The target is a winged helix-turn-helix domain-containing protein from Pseudomonadota.

Target sequence: VWADGVQLILKRRELALIESLIRRAGRVIQRASLIDEVYGFDDEISSNTLDSHISRLRAKLAEANAGVAIHPVRGVGYILDHD

Starting nanobody, numbered sequentially rather than by an antibody scheme: QVQLVESGGGPVEAGGSLRLSCAASGRTSSIYLMAWFRQAPGKEREFLSVLLWSLGIASIADSVKGRFTMSRDPAKITVYLQMNGLKPEDTAVYYCAAVSRRNYNLVRSPSDYDDWGQGTQVTVSS

In silico complex, binder last:
């Protein structure tokens, strides 16, 4: 994946997360919905698994100057929006 | 305004492949999302895929996942729809669309897209 000529390297879960978020760019996506879309029923999910993957994804997007950001919405979920 | 021109459609035998292109011109620096839709005769427009322009990352509709992929060439300001394993039910006019500024509830509804191409016909024979 490339942004502004910089190669953006995403791990499997990070890629799945960004794919899910762009389906609803500009809308808040609930935590449960992201979990259902990205993690299979066979996956082990700790209470912080989603948040950790999102945090790493947010850092990678900022480092690559991607022109988009993921924002937490406390108690609800996450939103992908352009800067 | 962004102008979009699709190409690459045409007749193809079942099981075959096609790659559609959509070249963008005009105010292309503001492009946020690009998408592919199709419309079969007598049907509503169907969402196929959306691509986040800044990263070139795409999300594909479940109905065509595994057969269709979407990609971009930023130097040519062009997106592609690679279609494999084509079936007669894939016969439709394929449309390219773009959003050049933030809109909420984007992706699946045609009404959420600002700019559209004229469409390119894909006809899959059995």
């Amino acid at each position: 994946v490339w942004a502004d000529g910089v190669q953006l390297i995403l791990k499997r879960r990070e890629l799945a997360l960004i794919e899910s978020l762009i389906r609803r760019a500009g809308r808040v996506i609930q935590r449960a919905s992201l979990i259902d879309e990205v993690y299979g029923f066979d996956d082990e999910i700790s209470s912080n698994t989603l948040d950790s993957h999102i945090s790493r994804l947010r850092a990678k997007l900022a480092e690559a100057n991607a022109g988009v950001a993921i924002h937490p919405v406390r108690g609800v979920g996450y939103i992908l929006d352009h800067d | 305004q962004v102008q979009l021109v699709e190409s690459g459609g045409g007749p193809v035998e079942a099981g075959g492949s096609l790659r559609l292109s959509c070249a963008a011109s005009g105010r292309t620096s503001s492009i946020y999302l690009m998408a592919w839709f199709r419309q079969a005769p007598g049907k509503e427009r169907e969402f196929l895929s959306v691509l986040l322009w800044s990263l070139g990352i795409a999300s594909i509709a479940d109905s065509v996942k595994g057969r269709f992929t979407m990609s971009r060439d930023p130097a040519k300001i062009t997106v592609y729809l690679q279609m494999n394993g084509l079936k007669p039910e894939d016969t439709a006019v394929y449309y390219c669309a773009a959003v050049s500024r933030r809109n909420y509830n984007l992706v699946r509804s045609p009404s959420d897209y600002d700019d559209w191409g004229q469409g390119t016909q894909v006809t899959v024979s059995s």

All structures and binding outcomes here are computed predictions, not measurements.

## Variant 1: L55I+A58N

Both replacements lie in the binder's CDR2. The starting design, our first incumbent, has no reliable placement on the target, so L55 and A58 have no assignable contacts. Modeling suggests that, upon L55I+A58N, the binder loses affinity. The variant cannot be placed reliably either, leaving the loss unexplained, and it is dropped.

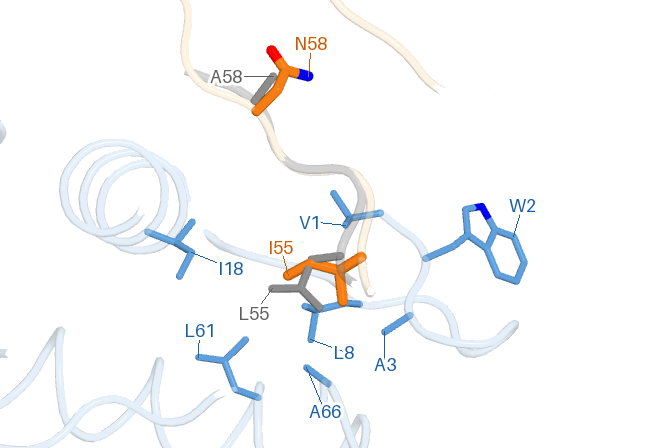
L55I+A58N near target W2, A3, L8 and I18, with old side chains gray, new ones orange and target residues blue. These views use one predicted model apiece and draw its polar contacts as dashes; the discussion ignores those that don't recur across predictions.

## Variant 2: I57R+S59T

Two more CDR2 residues without known partners change, one gaining a positive charge and the other a methyl group. With I57R+S59T, the binder's predicted hold on the target loosens. Its position remains uncertain, so contacts offer no explanation. The starting design stays.

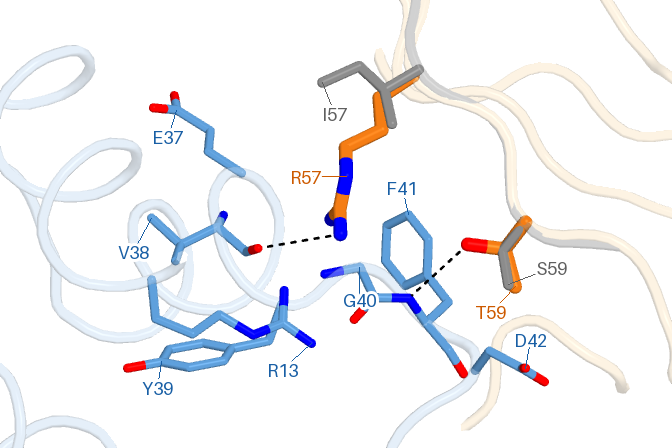
I57R+S59T with target R13, E37, Y39 and F41, the old binder laid onto the new pose.

## Variant 3: N105Q+R108K

These conservative replacements alter two CDR3 residues with no established contacts. The result is likely on par with the incumbent, which is kept. Binder Q105 grazes target A25, G26 and R27, while K108 rests against target R23 and near R24. Lysine preserves the positive charge, and repulsion from these arginines may offset any benefit of contact.

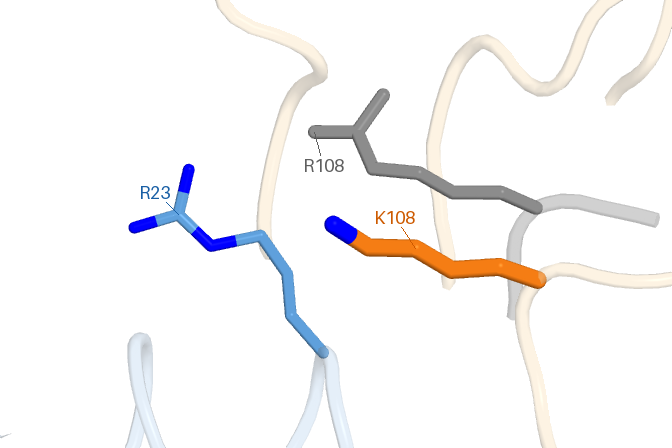
R108K beside target R23.

## Variant 4: Y32R+I57V+R102K

Each binder loop receives one replacement: Y32R in CDR1, I57V in CDR2 and R102K in CDR3. None of the old residues has a known partner. The model estimates that the combination diminishes binding, so it is set aside. No dependable pose emerges, and the three effects cannot be separated.

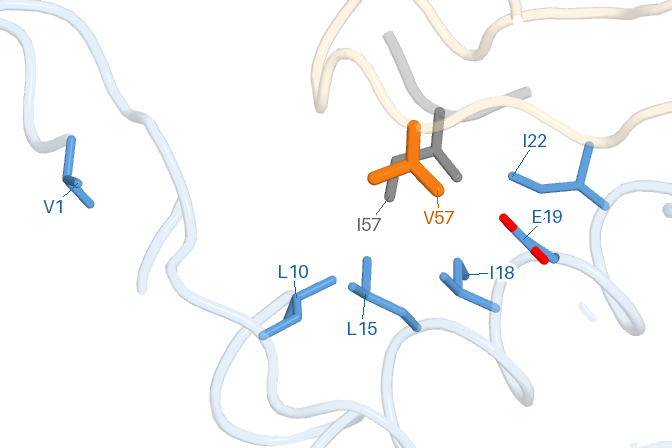
I57V with target V1, L15, I18 and I22.

## Variant 5: L33I+R101K

L33 in CDR1 and R101 in CDR3, both without assignable contacts, are exchanged for close chemical relatives. L33I+R101K yields a binder predicted to be equivalent to the incumbent. Hydrophobicity and charge are preserved, which may be why little changes, but the placement is still unresolved. Neither replacement is retained.

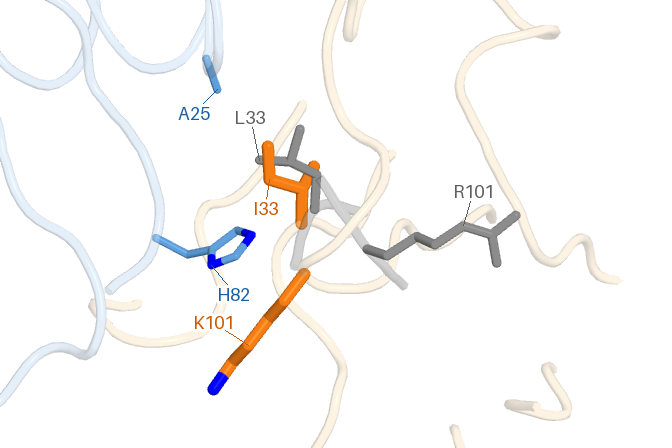
L33I+R101K with target A25 and H82.

## Variant 6: Y32H+L52I+S59G

This variant shrinks the ring at 32 in CDR1, moves the branch point at 52 and removes the side chain at 59, both in CDR2. The old residues' partners are unknown. Modeling suggests a loss of affinity, and with no trustworthy pose we cannot say why. The incumbent stands.

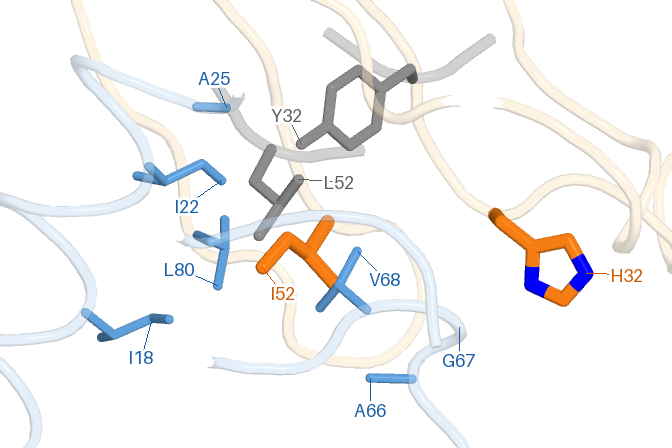
Y32H+L52I with target I22, A25, V68 and L80.

## Variant 7: Y32E+N103S+R108Y

An acid enters CDR1, while CDR3 gets a smaller polar residue and trades a charge for a ring. There are still no established contacts to compare against. With Y32E+N103S+R108Y, the modeled hold loosens, and the variant is discarded. It too lacks a settled position. Every variant replacing binder Y32 so far has fared worse, though always with other changes alongside.

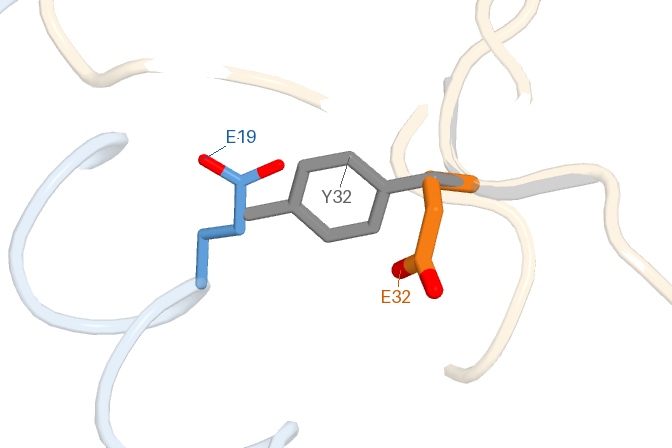
Y32E and target E19, with the old binder laid onto the new pose.

## Variant 8: V99I+R102K+N103R

All three replacements fall in CDR3, at residues with no known partners. This is likely a better binder than the incumbent, and it takes over.

The binder now has a defined pose, with K102 hydrogen bonding to the backbone of target H82. I99 and R103 make no persistent contact, so any contribution may come through loop shape. R102K also appeared in the poorer variant 4, so it does not guarantee a gain.

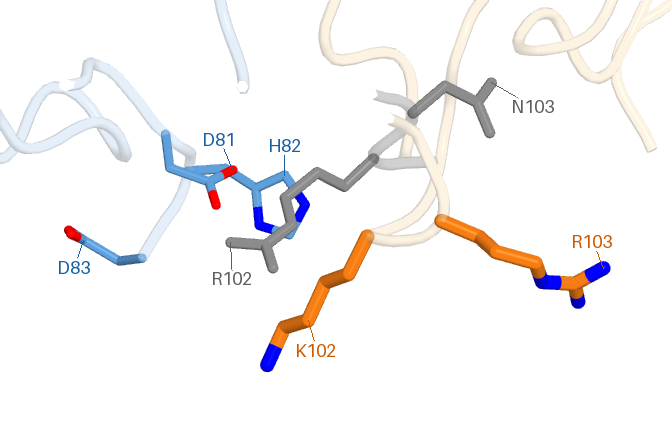
R102K+N103R beside target D81, H82 and D83.

## Variant 9: S100T+L106D+R108Q

In the incumbent's CDR3, S100 has no lasting target contact, L106 lies against target R27, and R108 sits near the like charge of target R23. The model estimates that S100T+L106D+R108Q boosts binding, and all three are carried forward.

Binder Q108 hydrogen bonds to the backbone of target R23, D106 stays against target R27, and T100 remains out of contact. Removing a positive charge and adding a negative one plausibly suits this arginine-rich patch. The gain comes although binder Y32 loses a hydrogen bond to the backbone of target H82 and binder L55 leaves target A3.

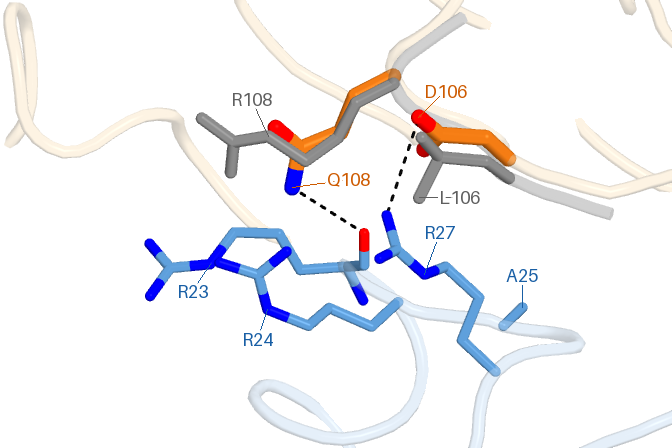
L106D+R108Q with target R23, R24, A25 and R27.

## Variant 10: L52M+D112Q

Binder L52 in CDR2 touches target I22 and V68, while D112 in CDR3 has no steady partner. L52M+D112Q yields a far tighter binder in the model and becomes the incumbent.

M52 keeps both contacts and also reaches target L80 and H82. Binder L55 shifts from target A66 to I18 and V68, binder S59 meets target I22, and binder Y32 leaves target V68. Methionine's longer, flexible chain probably fits this largely hydrophobic surface better. Q112 makes no steady contact, but an indirect contribution cannot be excluded.

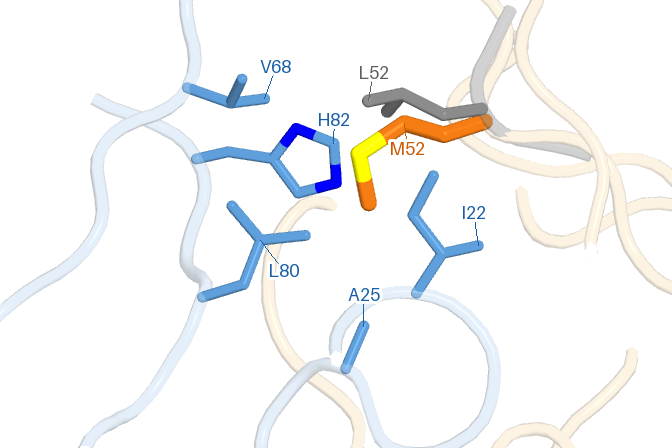
L52M among target I22, V68, L80 and H82.

## Variant 11: M52Y+D106L+V107N

Binder M52 contacts target I22, V68, L80 and H82. In CDR3, D106 now forms a salt bridge with target R27, and V107 leans on target R23. Modeling suggests that, upon M52Y+D106L+V107N, affinity falls sharply, so the incumbent stays.

The pose is no longer reliable. A rigid tyrosine may not fit where methionine does, leucine cannot form the salt bridge, and asparagine gives up nonpolar surface. Any of these could contribute.

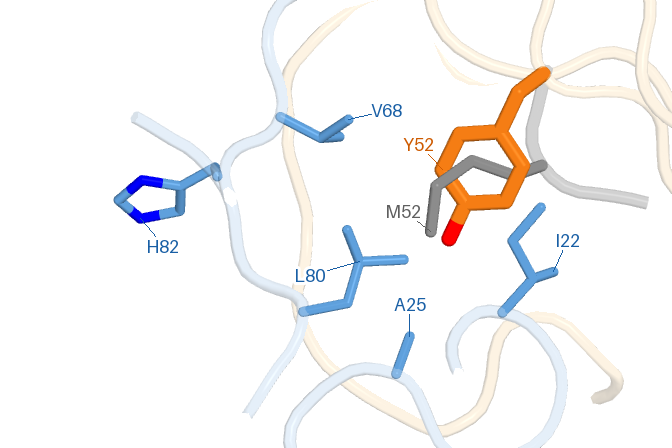
M52Y with target I22, V68, L80 and H82.

## Variant 12: L55E+I57Q+R103Y

In CDR2, L55 covers target I18 and V68, and I57 covers target V1, L15, I18 and I22. Binder R103 by now hydrogen bonds to the backbone of target H82. With L55E+I57Q+R103Y, the predicted hold loosens greatly, and the variant is rejected.

No convincing placement survives. Burying charged or polar groups against aliphatic side chains costs hydration with little in return, a likely cause here, although losing the arginine may also matter.

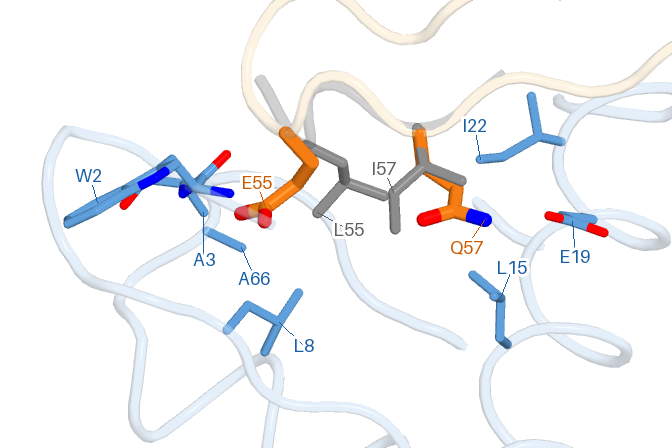
L55E+I57Q with target W2, L8, L15 and I22, the variant laid onto the earlier design's pose.

## Variant 13: S54D+V107L

S54 in CDR2 hydrogen bonds to the backbone of target A66, and V107 in CDR3 touches target R23. S54D+V107L likely makes a much poorer binder than the incumbent, which remains.

The model again cannot position the binder. Aspartate is larger than serine and lacks its hydroxyl donor, while leucine may be too bulky at 107. The pair does not reveal which matters more.

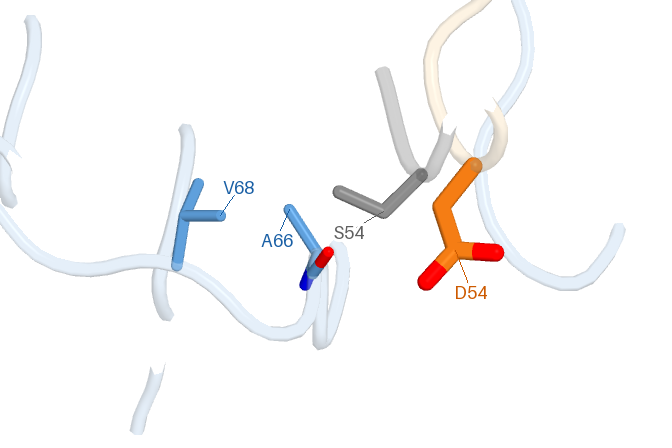
S54D near target A66 and V68.

## Variant 14: Y32S+N105S+D106N

Binder Y32 rests on target H82, N105 brushes target A25, G26 and R27, and D106 pairs with the charge of target R27. The model estimates that Y32S+N105S+D106N greatly diminishes binding, so none is adopted.

S32 has no steady contact, S105 stays marginal, and N106 touches target R27 without a salt bridge. Binder V107 gains target R24, but M52 and Y104 lose interactions with target H82, and K102 loses its hydrogen bond to the backbone of target D83. Asparagine resembles aspartate in shape, so charge probably matters at 106, while the missing ring at 32 may unsettle the contacts around target H82.

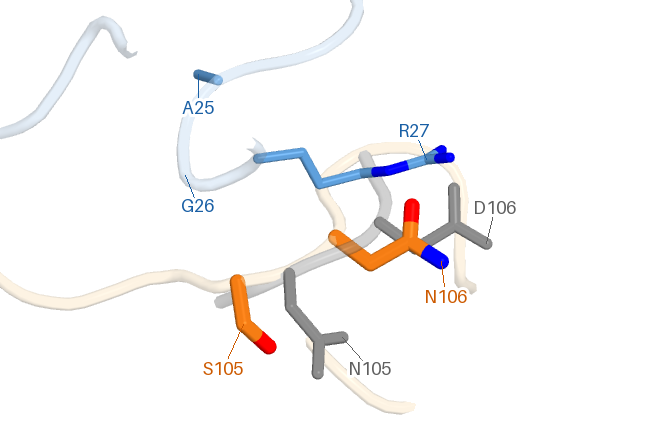
N105S+D106N beside target A25, G26 and R27.

## Variant 15: M52L+D106L+Q108L

Two replacements restore starting leucines, and a third adds a new one. They remove binder M52 from target I22, V68, L80 and H82, D106 from its salt bridge, and Q108 from its hydrogen bond to the backbone of target R23. The combination yields a far looser predicted binder and is dropped.

L52 reaches only target I22 and V68, while L106 and L108 merely skim target R27 and R23, respectively. Binder V50 loses target I22 and R23, and binder L55 slides from target I18 toward L8 and A66. Leucine seems to supply neither the reach useful at 52 nor the polar interactions at 106 and 108.

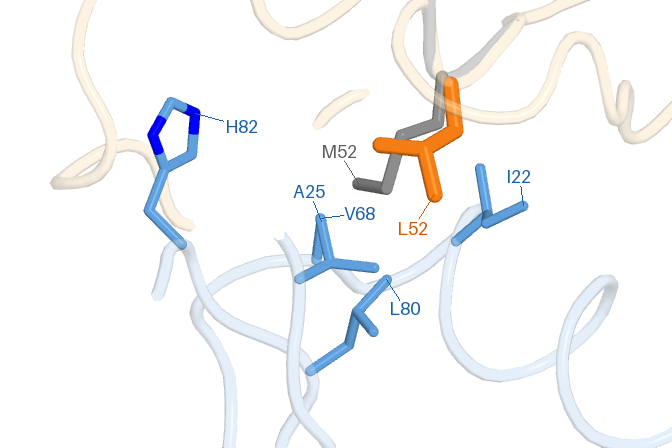
M52L with target I22, V68, L80 and H82.

## Variant 16: M52Q+G56L+S59M

All three sites are in CDR2. M52 sits in its hydrophobic patch, and G56 just grazes target W2. S59 lies against target E19, I22 and R23, hydrogen bonding to R23 and the backbone of E19. Modeling suggests a large loss of affinity, and the incumbent is kept.

Q52 retains target I22 and H82 but not V68 or L80, and M59 keeps its neighbors but neither hydrogen bond. L56 settles against target W2, and binder L55 gains a backbone-to-backbone hydrogen bond there. However, binder V50 loses target I22 and R23, and binder I57 loses target L15. The gains at W2 apparently cannot repay these losses.

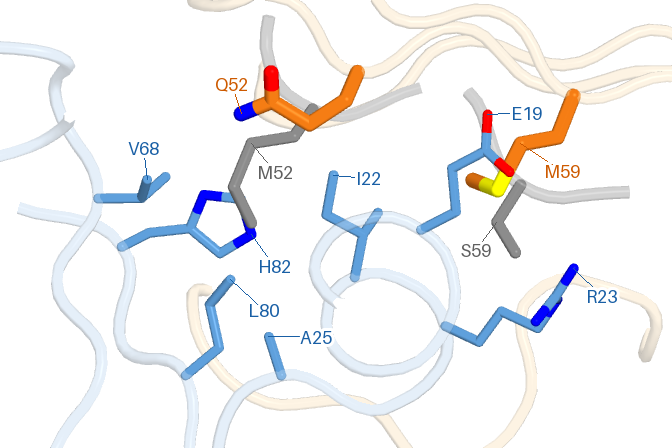
M52Q+S59M with target E19, I22, R23, V68 and L80.

## What the target wants

The best design overall is variant 10, carrying L52M+V99I+S100T+R102K+N103R+L106D+R108Q+D112Q. It has a confidently modeled interface and is predicted to bind far better than the start.

Final sequence: QVQLVESGGGPVEAGGSLRLSCAASGRTSSIYLMAWFRQAPGKEREFLSVLMWSLGIASIADSVKGRFTMSRDPAKITVYLQMNGLKPEDTAVYYCAAITRKRYNDVQSPSQYDDWGQGTQVTVSS

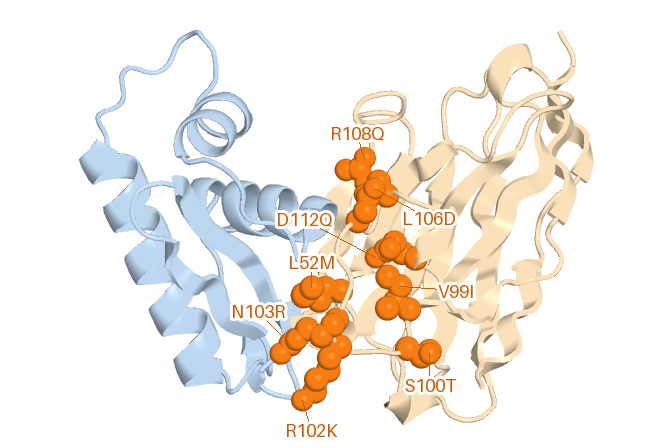
The final complex, with the target pale blue, the binder pale orange and side chains that differ from the start as orange spheres.

The predictions favor a nonpolar CDR2 surface, with V50, M52, L55 and I57 covering the patch around target I18, I22, V68 and L80. Position 52 does best with a long, flexible, hydrophobic side chain. Small hydroxyl residues at binder 54 and 59 add hydrogen bonds.

At target R23 and R27, they favor an acid at binder 106, a compact valine at 107 and a neutral hydrogen-bonding residue at 108. Around target H82, binder Y32 and Y104 supply aromatic contacts, while K102 and R103 bond to the backbone of target D83 and H82, respectively.

They argue against polar residues in the hydrophobic patch, bulk at binder 54 or 59, loss of the ring at 32, and leucine or added positive charge facing the target's arginines. Every variant combines several replacements, so these preferences remain inferences about individual positions.